Nanobody mutations against Tindallia 8-oxo-dGTP diphosphatase

The starting design was a 112-residue nanobody that sat against helices and a loop near the C-terminus of its target, 8-oxo-dGTP diphosphatase from Tindallia. All structures and binding effects here were computed, not measured. Numbering is sequential along each chain, not by an antibody scheme.

Target: MIHVTAAILRNESNKILIARRPPGKNLAGYWEFPGGKIEENESPEESLKRELKEEMNITVEVGKQLGETTHTYDTFTVHLMLYETALLSGDIQLKEHDRMAWVAAEELLDYLMAPADLPMIENLINTD

Starting nanobody: EVQLVESGGGLVQAGGSLRLSCVASGITGGLKYMAWYRQPPGNERDWVATIFKEIIRYADSVKGRFTVSRDNAKNTLYLQMNSLEPEDTATYYCWDQYHAIWGQGTLVTVSS

Folding the sequences together gives this model.
């Protein structure tokens, strides 16, 4: 089982950041909430801060956990933990993803979202 | 194992209508997270419509012309396409978001 953190990062218009996985990676072309695998001896907060710096060159504050879910793909199982996240500094630079978008919660359904993110999307729509 | 098979594509004149079907097999619990995409010749797949539980959303280019629906008893997702335009020409795919499974597609050609 892979333990993954992901960020619900909102802009001033209350839109949520999503990013598209590049060609040549697992789930290429799928959109996701940014984040990644928790490394050895990392807290979820430390992991999200590291991943957003590595992937997007931004510094963030990690807030409360918004939920968690487990999803089984063909070859692995993901335990996804979703966190409220705020931008502290930096301009987004896509270092890993090939596209990004700021979307209203209900617009998430317009995108080819990674399967692991789906159970949490309904909660995001109902909260907004 | 989930499998999706689209049907109902064909050649139609502009202003015409078609109804696409997507029959799912191997699904338990109904068609909760389903979508239609289309791939115009030589282009990437474009989103058309989504059913997410009770929420239904459409791309702006098809609103008012296309209607998505499902029949869980038949494990079938439908796309009713009205007032077809040449730019609707594409291979149409159904998509099971939860299982990450695409159908093989059905070609729709709209002639002017």
């Amino acid at each position: 089982m892979i333990h993954v953190t992901a960020a619900i990062l909102r802009n001033e218009s209350n839109k949520i950041l999503i990013a598209r996985r590049p060609p040549g990676k697992n789930l290429a072309g799928y959109w996701e909430f940014p984040g990644g695998k928790i490394e050895e001896n990392e807290s979820p907060e430390e992991s999200l801060k590291r991943e957003l710096k590595e992937e997007m060159n931004i510094t963030v504050e990690v807030g409360k956990q918004l939920g968690e879910t487990t999803h089984t793909y063909d070859t692995f199982t993901v335990h996804l933990m979703l966190y409220e996240t705020a931008l502290l500094s930096g301009d987004i630079q896509l270092k890993e993803h090939d596209r990004m978008a700021w979307v209203a919660a209900e617009e998430l359904l317009d995108y080819l979202m990674a399967p692991a993110d789906l159970p949490m999307i309904e909660n995001l729509i109902n909260t907004d | 194992e989930v499998q999706l098979v689209e049907s109902g594509g064909g050649l139609v004149q502009a202003g015409g209508s078609l109804r696409l079907s997507c029959v799912a097999s191997g699904i338990t619990g109904g068609l909760k997270y389903m979508a239609w995409y289309r791939q115009p010749p030589g282009n990437e797949r474009d989103w058309v419509a989504t059913i997410f539980k009770e929420i239904i959303r459409y791309a702006d280019s098809v609103k008012g012309r296309f209607t998505v629906s499902r029949d869980n008893a038949k494990n079938t997702l439908y796309l009713q396409m009205n007032s077809l335009e040449p730019e609707d020409t594409a291979t149409y795919y159904c998509w099971d978001q939860y299982h990450a499974i695409w159908g093989q597609g059905t070609l729709v050609t709209v002639s002017s």

The binder's CDR2 lay along the helices. Thr50 hydrogen-bonded to the backbone of target Leu109, Phe52 and Ile55 covered that leucine's side chain, and Lys53 and Arg57 formed salt bridges with target Glu122 and Asp110, respectively. Framework residues Tyr37 and Trp102 joined Trp95 of CDR3 around target Leu112. Also in CDR3, Gln97 rested on target Leu118 and Tyr98 on target His71. Each mutant was built on the running best, initially this design.

1. The K53R mutant was predicted to bind less tightly than the running best. Lys53 in CDR2 had both leaned on target Glu122 and paired with its charge. Arginine kept the positive charge on a larger, flatter head group, but the mutant could not be placed reliably, so the cause remained unclear.

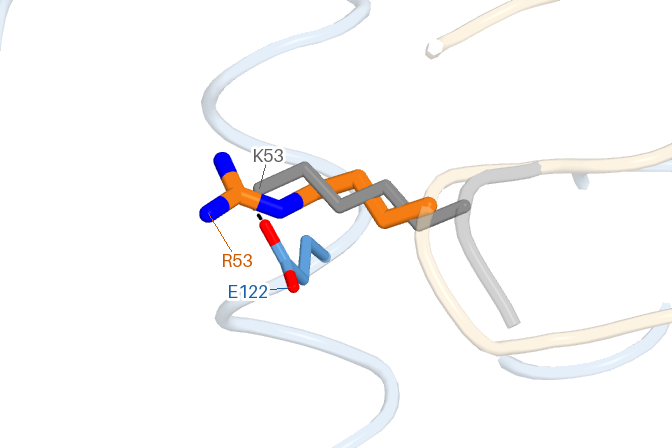
K53R beside target Glu122, with the old side chain gray, the new one orange and target residues blue. These views use one predicted model apiece and draw its polar contacts as dashes; the description keeps to bonds found in a majority of the models.

2. With I55R applied, predicted binding was greatly enhanced. Ile55 in CDR2 had packed against target Leu109 and Ile125, whereas arginine only grazed Ile125. Elsewhere, the binder's Tyr33 gained a hydrogen bond to target Glu122, Thr50 settled against Leu109 and Phe52 reached Ile125, while Arg57 let go of Glu106. The benefit may have come from this reseating, or from added positive charge near an acidic surface. I55R was carried forward.

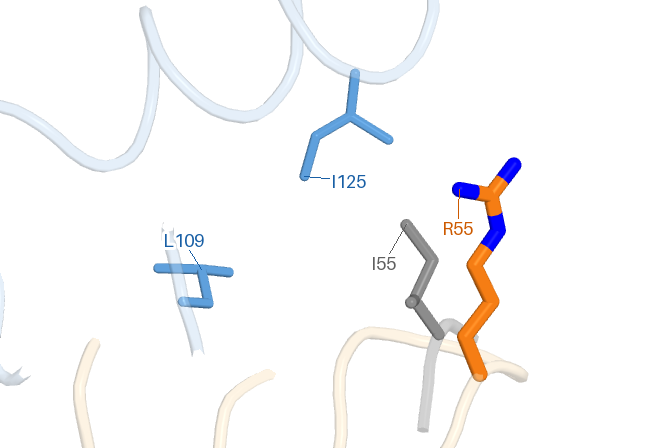
I55R with target Leu109 and Ile125.

3. Under K53R, now on the I55R background, the computed affinity moved sharply downward. Arginine formed a salt bridge with target Glu122 just as lysine had, so the contacts did not explain the loss. Keeping a charge pair was no guarantee of an equivalent design.

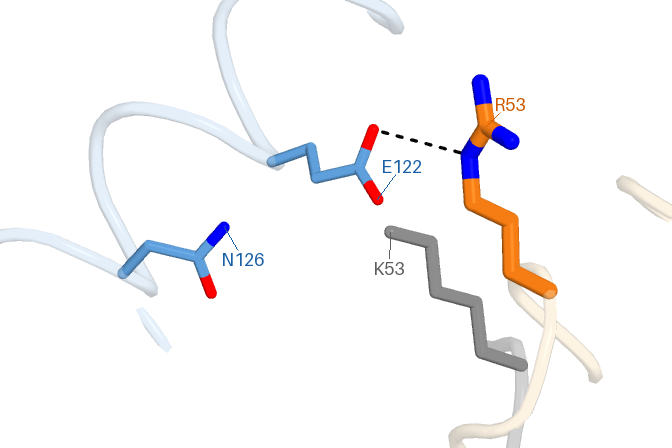
K53R with target Glu122 and Asn126.

4. Under T50Q, predicted binding was much worse. The small Thr50 of CDR2 had nestled against target Leu109 and hydrogen-bonded to its backbone. The mutant had no dependable modelled position. Glutamine can also donate a hydrogen bond, but was perhaps too long for so close an approach.

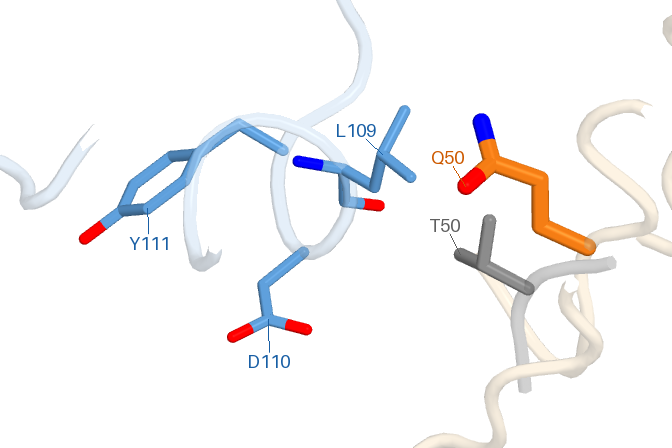
T50Q with target Leu109, Asp110 and Tyr111.

5. Introducing F52I gave a steep decline in predicted binding. The Phe52 ring in CDR2 had spanned target Leu109, Glu122 and Ile125, and with isoleucine no trustworthy arrangement emerged. Hydrophobicity alone seemed insufficient, possibly because a branched side chain could not cover the surface as a flat ring did.

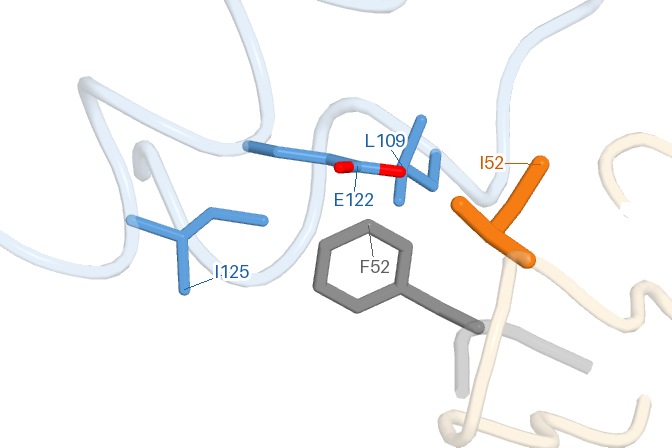
F52I with target Leu109, Glu122 and Ile125.

6. The F52Y/Y98R mutant was predicted to bind more tightly than the running best. Tyr52 preserved the ring's packing on target Leu109, Glu122 and Ile125. In CDR3, Tyr98 had by then been resting on target Leu118, which arginine merely brushed. No new contact explained the gain, and this mutant could not apportion it between the mutations. Both were carried forward.

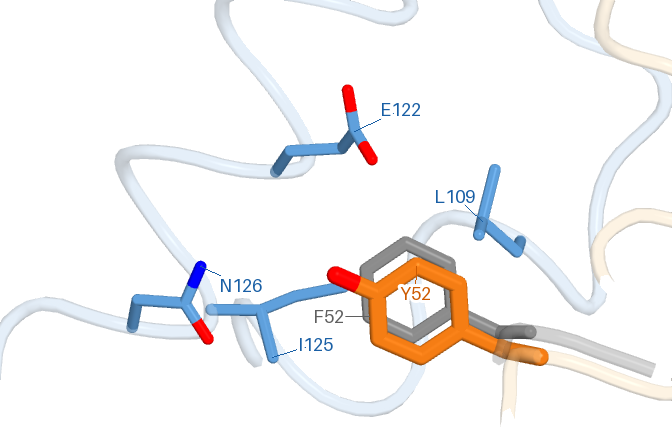
F52Y with target Leu109, Glu122, Ile125 and Asn126.

7. With Q97W applied, predicted binding was enhanced. Gln97 in CDR3 had lain against target Leu109 and Leu118. Tryptophan kept Leu109, gave up Leu118 and hydrogen-bonded to the backbone of target Met113. An indole offers a broad nonpolar face along with an NH donor, which plausibly suited a leucine lying beside exposed loop backbone. The running best became I55R/F52Y/Y98R/Q97W.

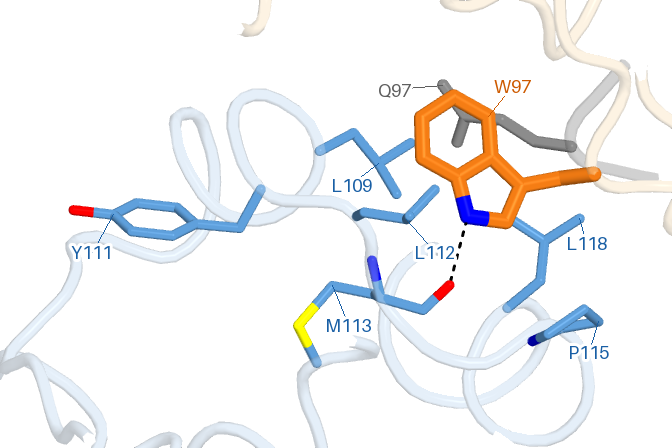
Q97W with target Leu109, Tyr111, Leu112, Met113, Pro115 and Leu118.

8. Under Y33F/R57N, the computed affinity moved downward. Without its hydroxyl, residue 33 in CDR1 still touched target Glu122 but lost the hydrogen bond to it, as well as its packing on Leu118. Asn57 replaced the arginine's salt bridges to target Glu107 and Asp110 with a neutral hydrogen bond to Asp110. The binder's Thr50 also bonded to Asp110, and Trp97 traded its backbone bond for packing on target Leu112 and Met113. The lost charge pairing was a plausible cause, though neither mutation was isolated.

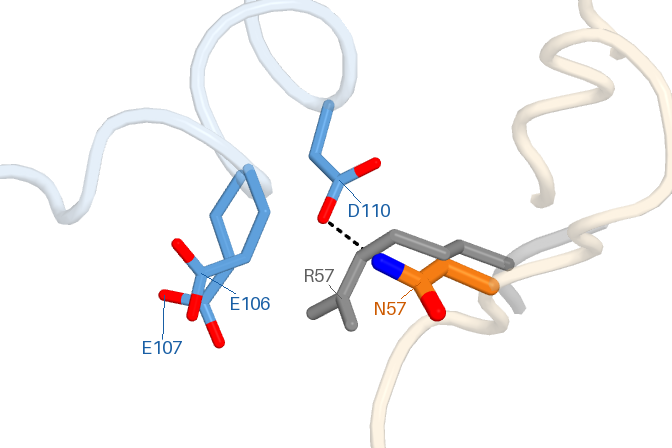
R57N with target Glu106, Glu107 and Asp110.

9. Under Y52F, predicted binding was essentially unaffected, and Tyr52 was retained. Phenylalanine covered target Leu109, Glu122 and Ile125 as tyrosine had, with small adjustments among its neighbours. The hydroxyl thus appeared dispensable, hinting that Y98R had supplied the gain in mutant 6, although the background had changed since.

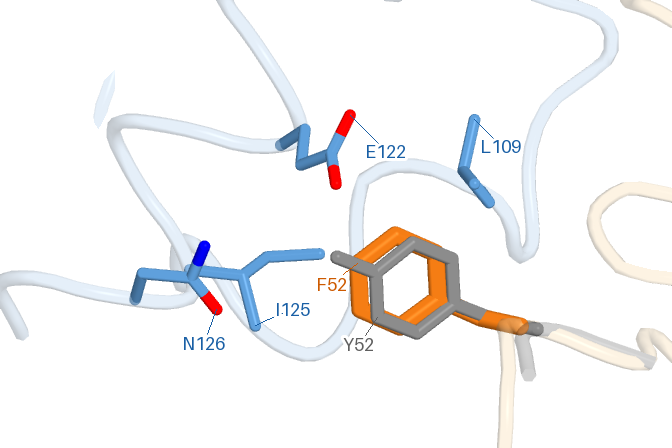
Y52F with target Leu109, Glu122, Ile125 and Asn126.

10. Introducing R55S/R57G gave a large decline in predicted binding. Arg55 had only skimmed target Ile125, and serine made no lasting contact. Glycine at 57 gave up the salt bridges to target Glu107 and Asp110 and scarcely reached the latter, while the binder's Tyr52 came off Glu122. Stripping positive charge from CDR2 beside an acidic helix probably hurt, and glycine may also have loosened the backbone.

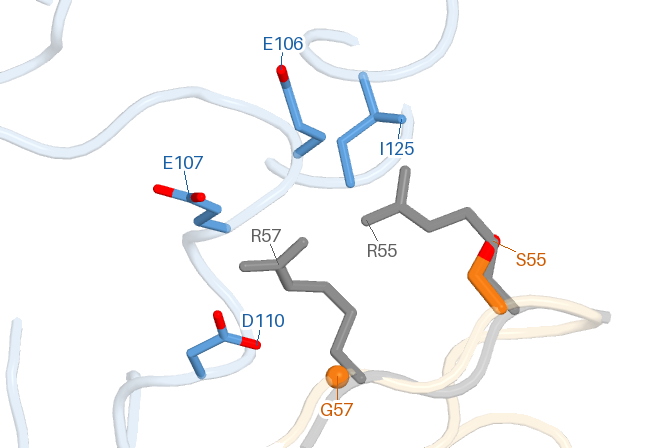
R55S/R57G with target Glu106, Glu107, Asp110 and Ile125.

11. The Y33N/K53S mutant was predicted to bind less tightly than the running best. Asn33 kept a hydrogen bond to target Glu122 but lacked the tyrosine's packing there and on Leu118. Ser53 lost the salt bridge to Glu122 and found no steady partner. The binder's Trp97 exchanged its backbone bond for packing along target Tyr111, Leu112 and Met113. Either shortened side chain, or both, could have been responsible.

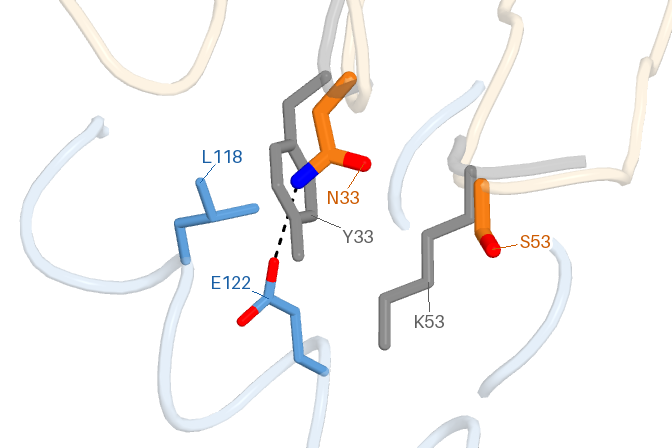
Y33N/K53S with target Leu118 and Glu122.

12. With R57Y/W95F applied, predicted binding was severely reduced. Arg57 had paired with target Glu107 and Asp110, and Trp95 in CDR3 had covered target Tyr30, Leu112 and Pro115. The mutations removed a charge at one site and shrank a ring at the other. The mutant's placement was too uncertain to show which mattered more.

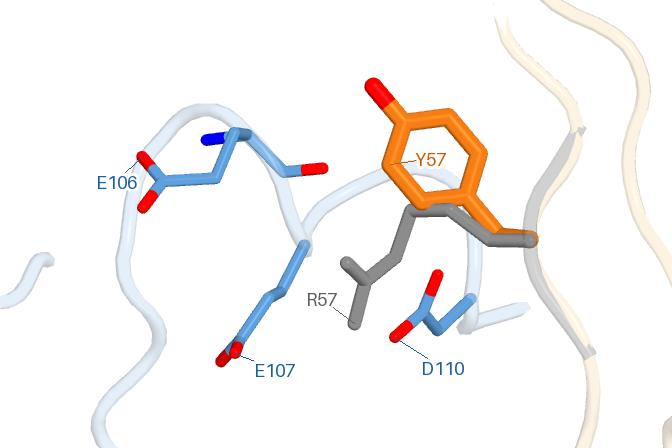
R57Y with target Glu106, Glu107 and Asp110, the mutant overlaid on the earlier design's pose.

13. Under Y52H, the computed affinity did not move appreciably, and the running best stood. Histidine still lay on target Leu109 and Ile125, and it hydrogen-bonded to Glu122 where tyrosine had packed against it. Alongside the phenylalanine and isoleucine results, this suggested that a flat ring mattered more at 52 than strong hydrophobicity.

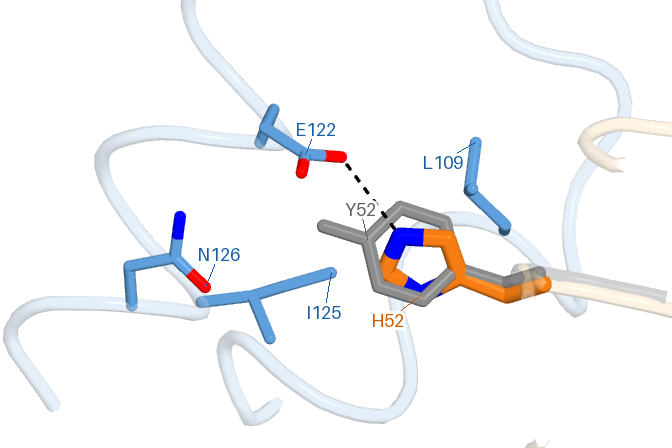
Y52H with target Leu109, Glu122, Ile125 and Asn126.

14. Under Y33L/Y52K, predicted binding was far worse. Leu33 packed on target Leu109 and Leu118 but lost the tyrosine's hold on Glu122. Lys52 left Leu109 and Glu122 and made only glancing contact with Ile125. The binder's Thr50 also stopped packing on Leu109, and Trp97 swapped its backbone bond for nonpolar contacts. The result fitted a need for a ring at 52, although this pair alone could not establish it.

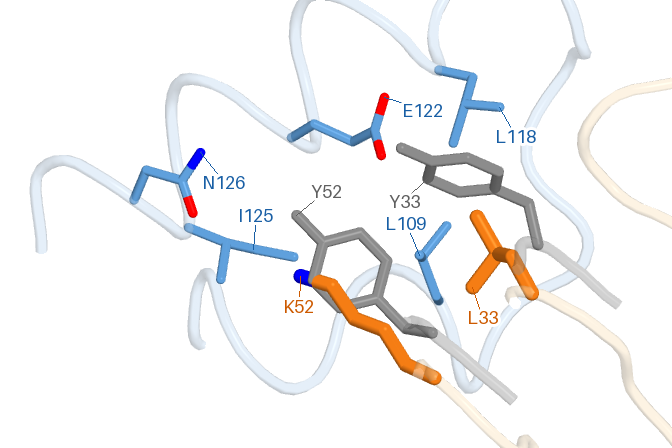
Y33L/Y52K with target Leu109, Leu118, Glu122, Ile125 and Asn126.

15. Introducing R98D gave no real shift in predicted binding, and Arg98 stayed. Like arginine, aspartate hardly met target Leu118, and the binder's Tyr52 lost its packing on Glu122. Since charge reversal was tolerated at this peripheral CDR3 position, any benefit from Y98R may have come from removing tyrosine rather than from adding a positive charge.

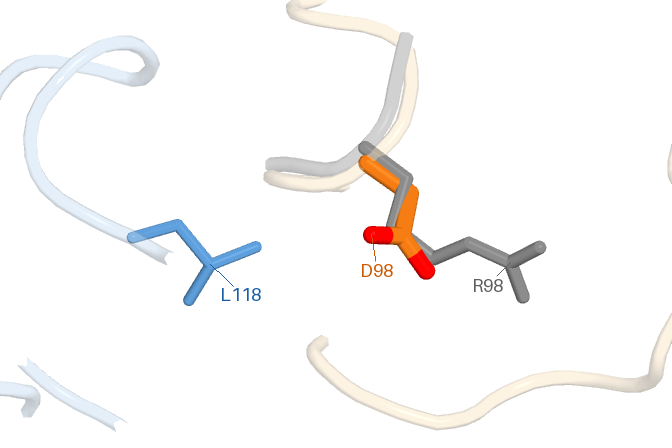
R98D with target Leu118.

16. The Y33L/K53R mutant was predicted to bind about as tightly as the running best, and was not adopted. Leu33 again lay on target Leu109 and Leu118, and Arg53 only brushed Glu122, without the lysine's salt bridge. The binder's Tyr52 picked up a hydrogen bond to Glu122, perhaps compensating, while Thr50 and Trp97 shifted much as in mutant 14. That mutant shared Y33L, so its loss now pointed toward Y52K. The cost of K53R evidently depended on its surroundings.

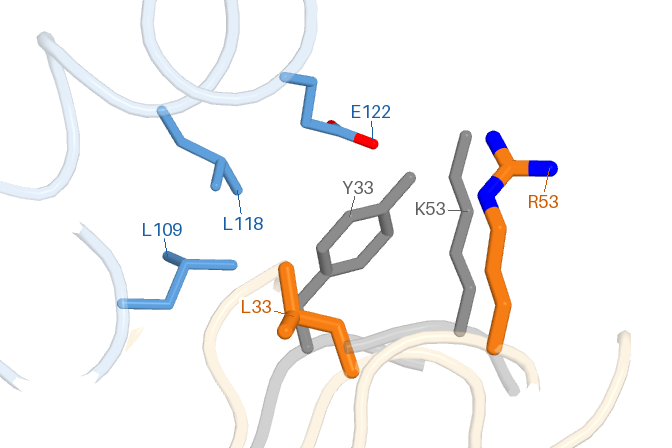
Y33L/K53R with target Leu109, Leu118 and Glu122.

17. With T50H applied, predicted binding was greatly reduced. Histidine kept the threonine's backbone hydrogen bond and packing at target Leu109, and added both packing and a hydrogen bond at Asp110. The contacts therefore did not account for the drop. As with glutamine, a larger side chain may have crowded a snug site.

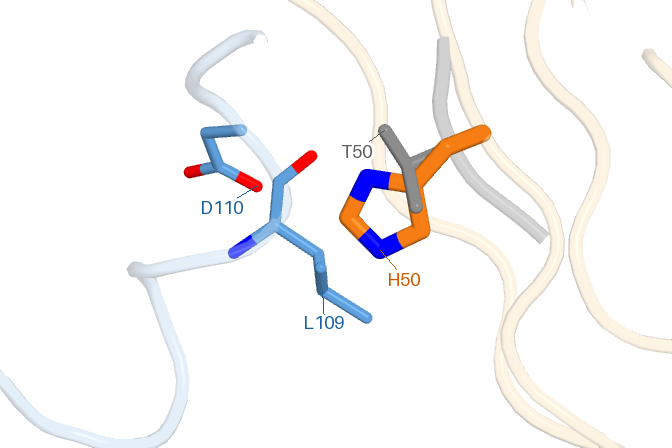
T50H with target Leu109 and Asp110.

The best design overall was mutant 7, carrying F52Y/I55R/Q97W/Y98R. It had a confidently modelled interface and was predicted to bind far better than the starting nanobody.

Final nanobody: EVQLVESGGGLVQAGGSLRLSCVASGITGGLKYMAWYRQPPGNERDWVATIYKERIRYADSVKGRFTVSRDNAKNTLYLQMNSLEPEDTATYYCWDWRHAIWGQGTLVTVSS

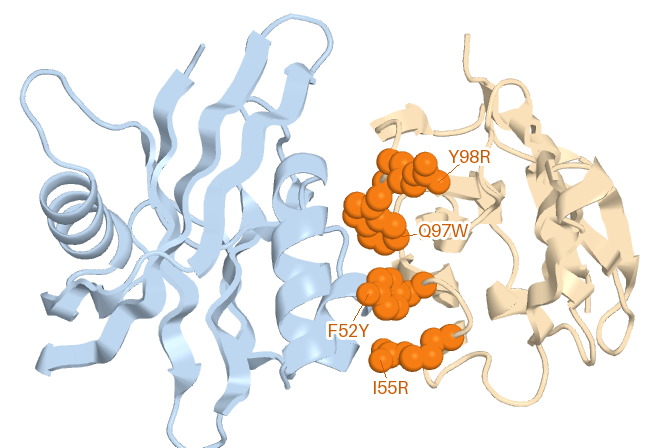
The final complex, with the target pale blue, the binder pale orange and side chains that differ from the start as orange spheres.

The predictions favored a binder that covered the target's nonpolar patch with rings. At binder position 52, tyrosine, phenylalanine and histidine all served over target Leu109 and Ile125. Tryptophan at 97 combined packing on Leu109 with a bond to the Met113 backbone. The binder's Tyr37, Trp95 and Trp102 surrounded target Leu112, though none was varied alone. Position 50 favored the small threonine, bonded to the Leu109 backbone.

At the acidic edges, the predictions favored Arg57 facing target Glu107 and Asp110, although it was only ever replaced in paired mutations. Lys53 and Tyr33 held target Glu122, with Leu33/Arg53 a comparable alternative. Arginine was strongly preferred to isoleucine at 55 despite little direct contact, and position 98 accepted either charge. The changes to avoid, by these predictions, were enlarging residue 50, removing the ring at 52, making K53R on its own and stripping the arginines from CDR2.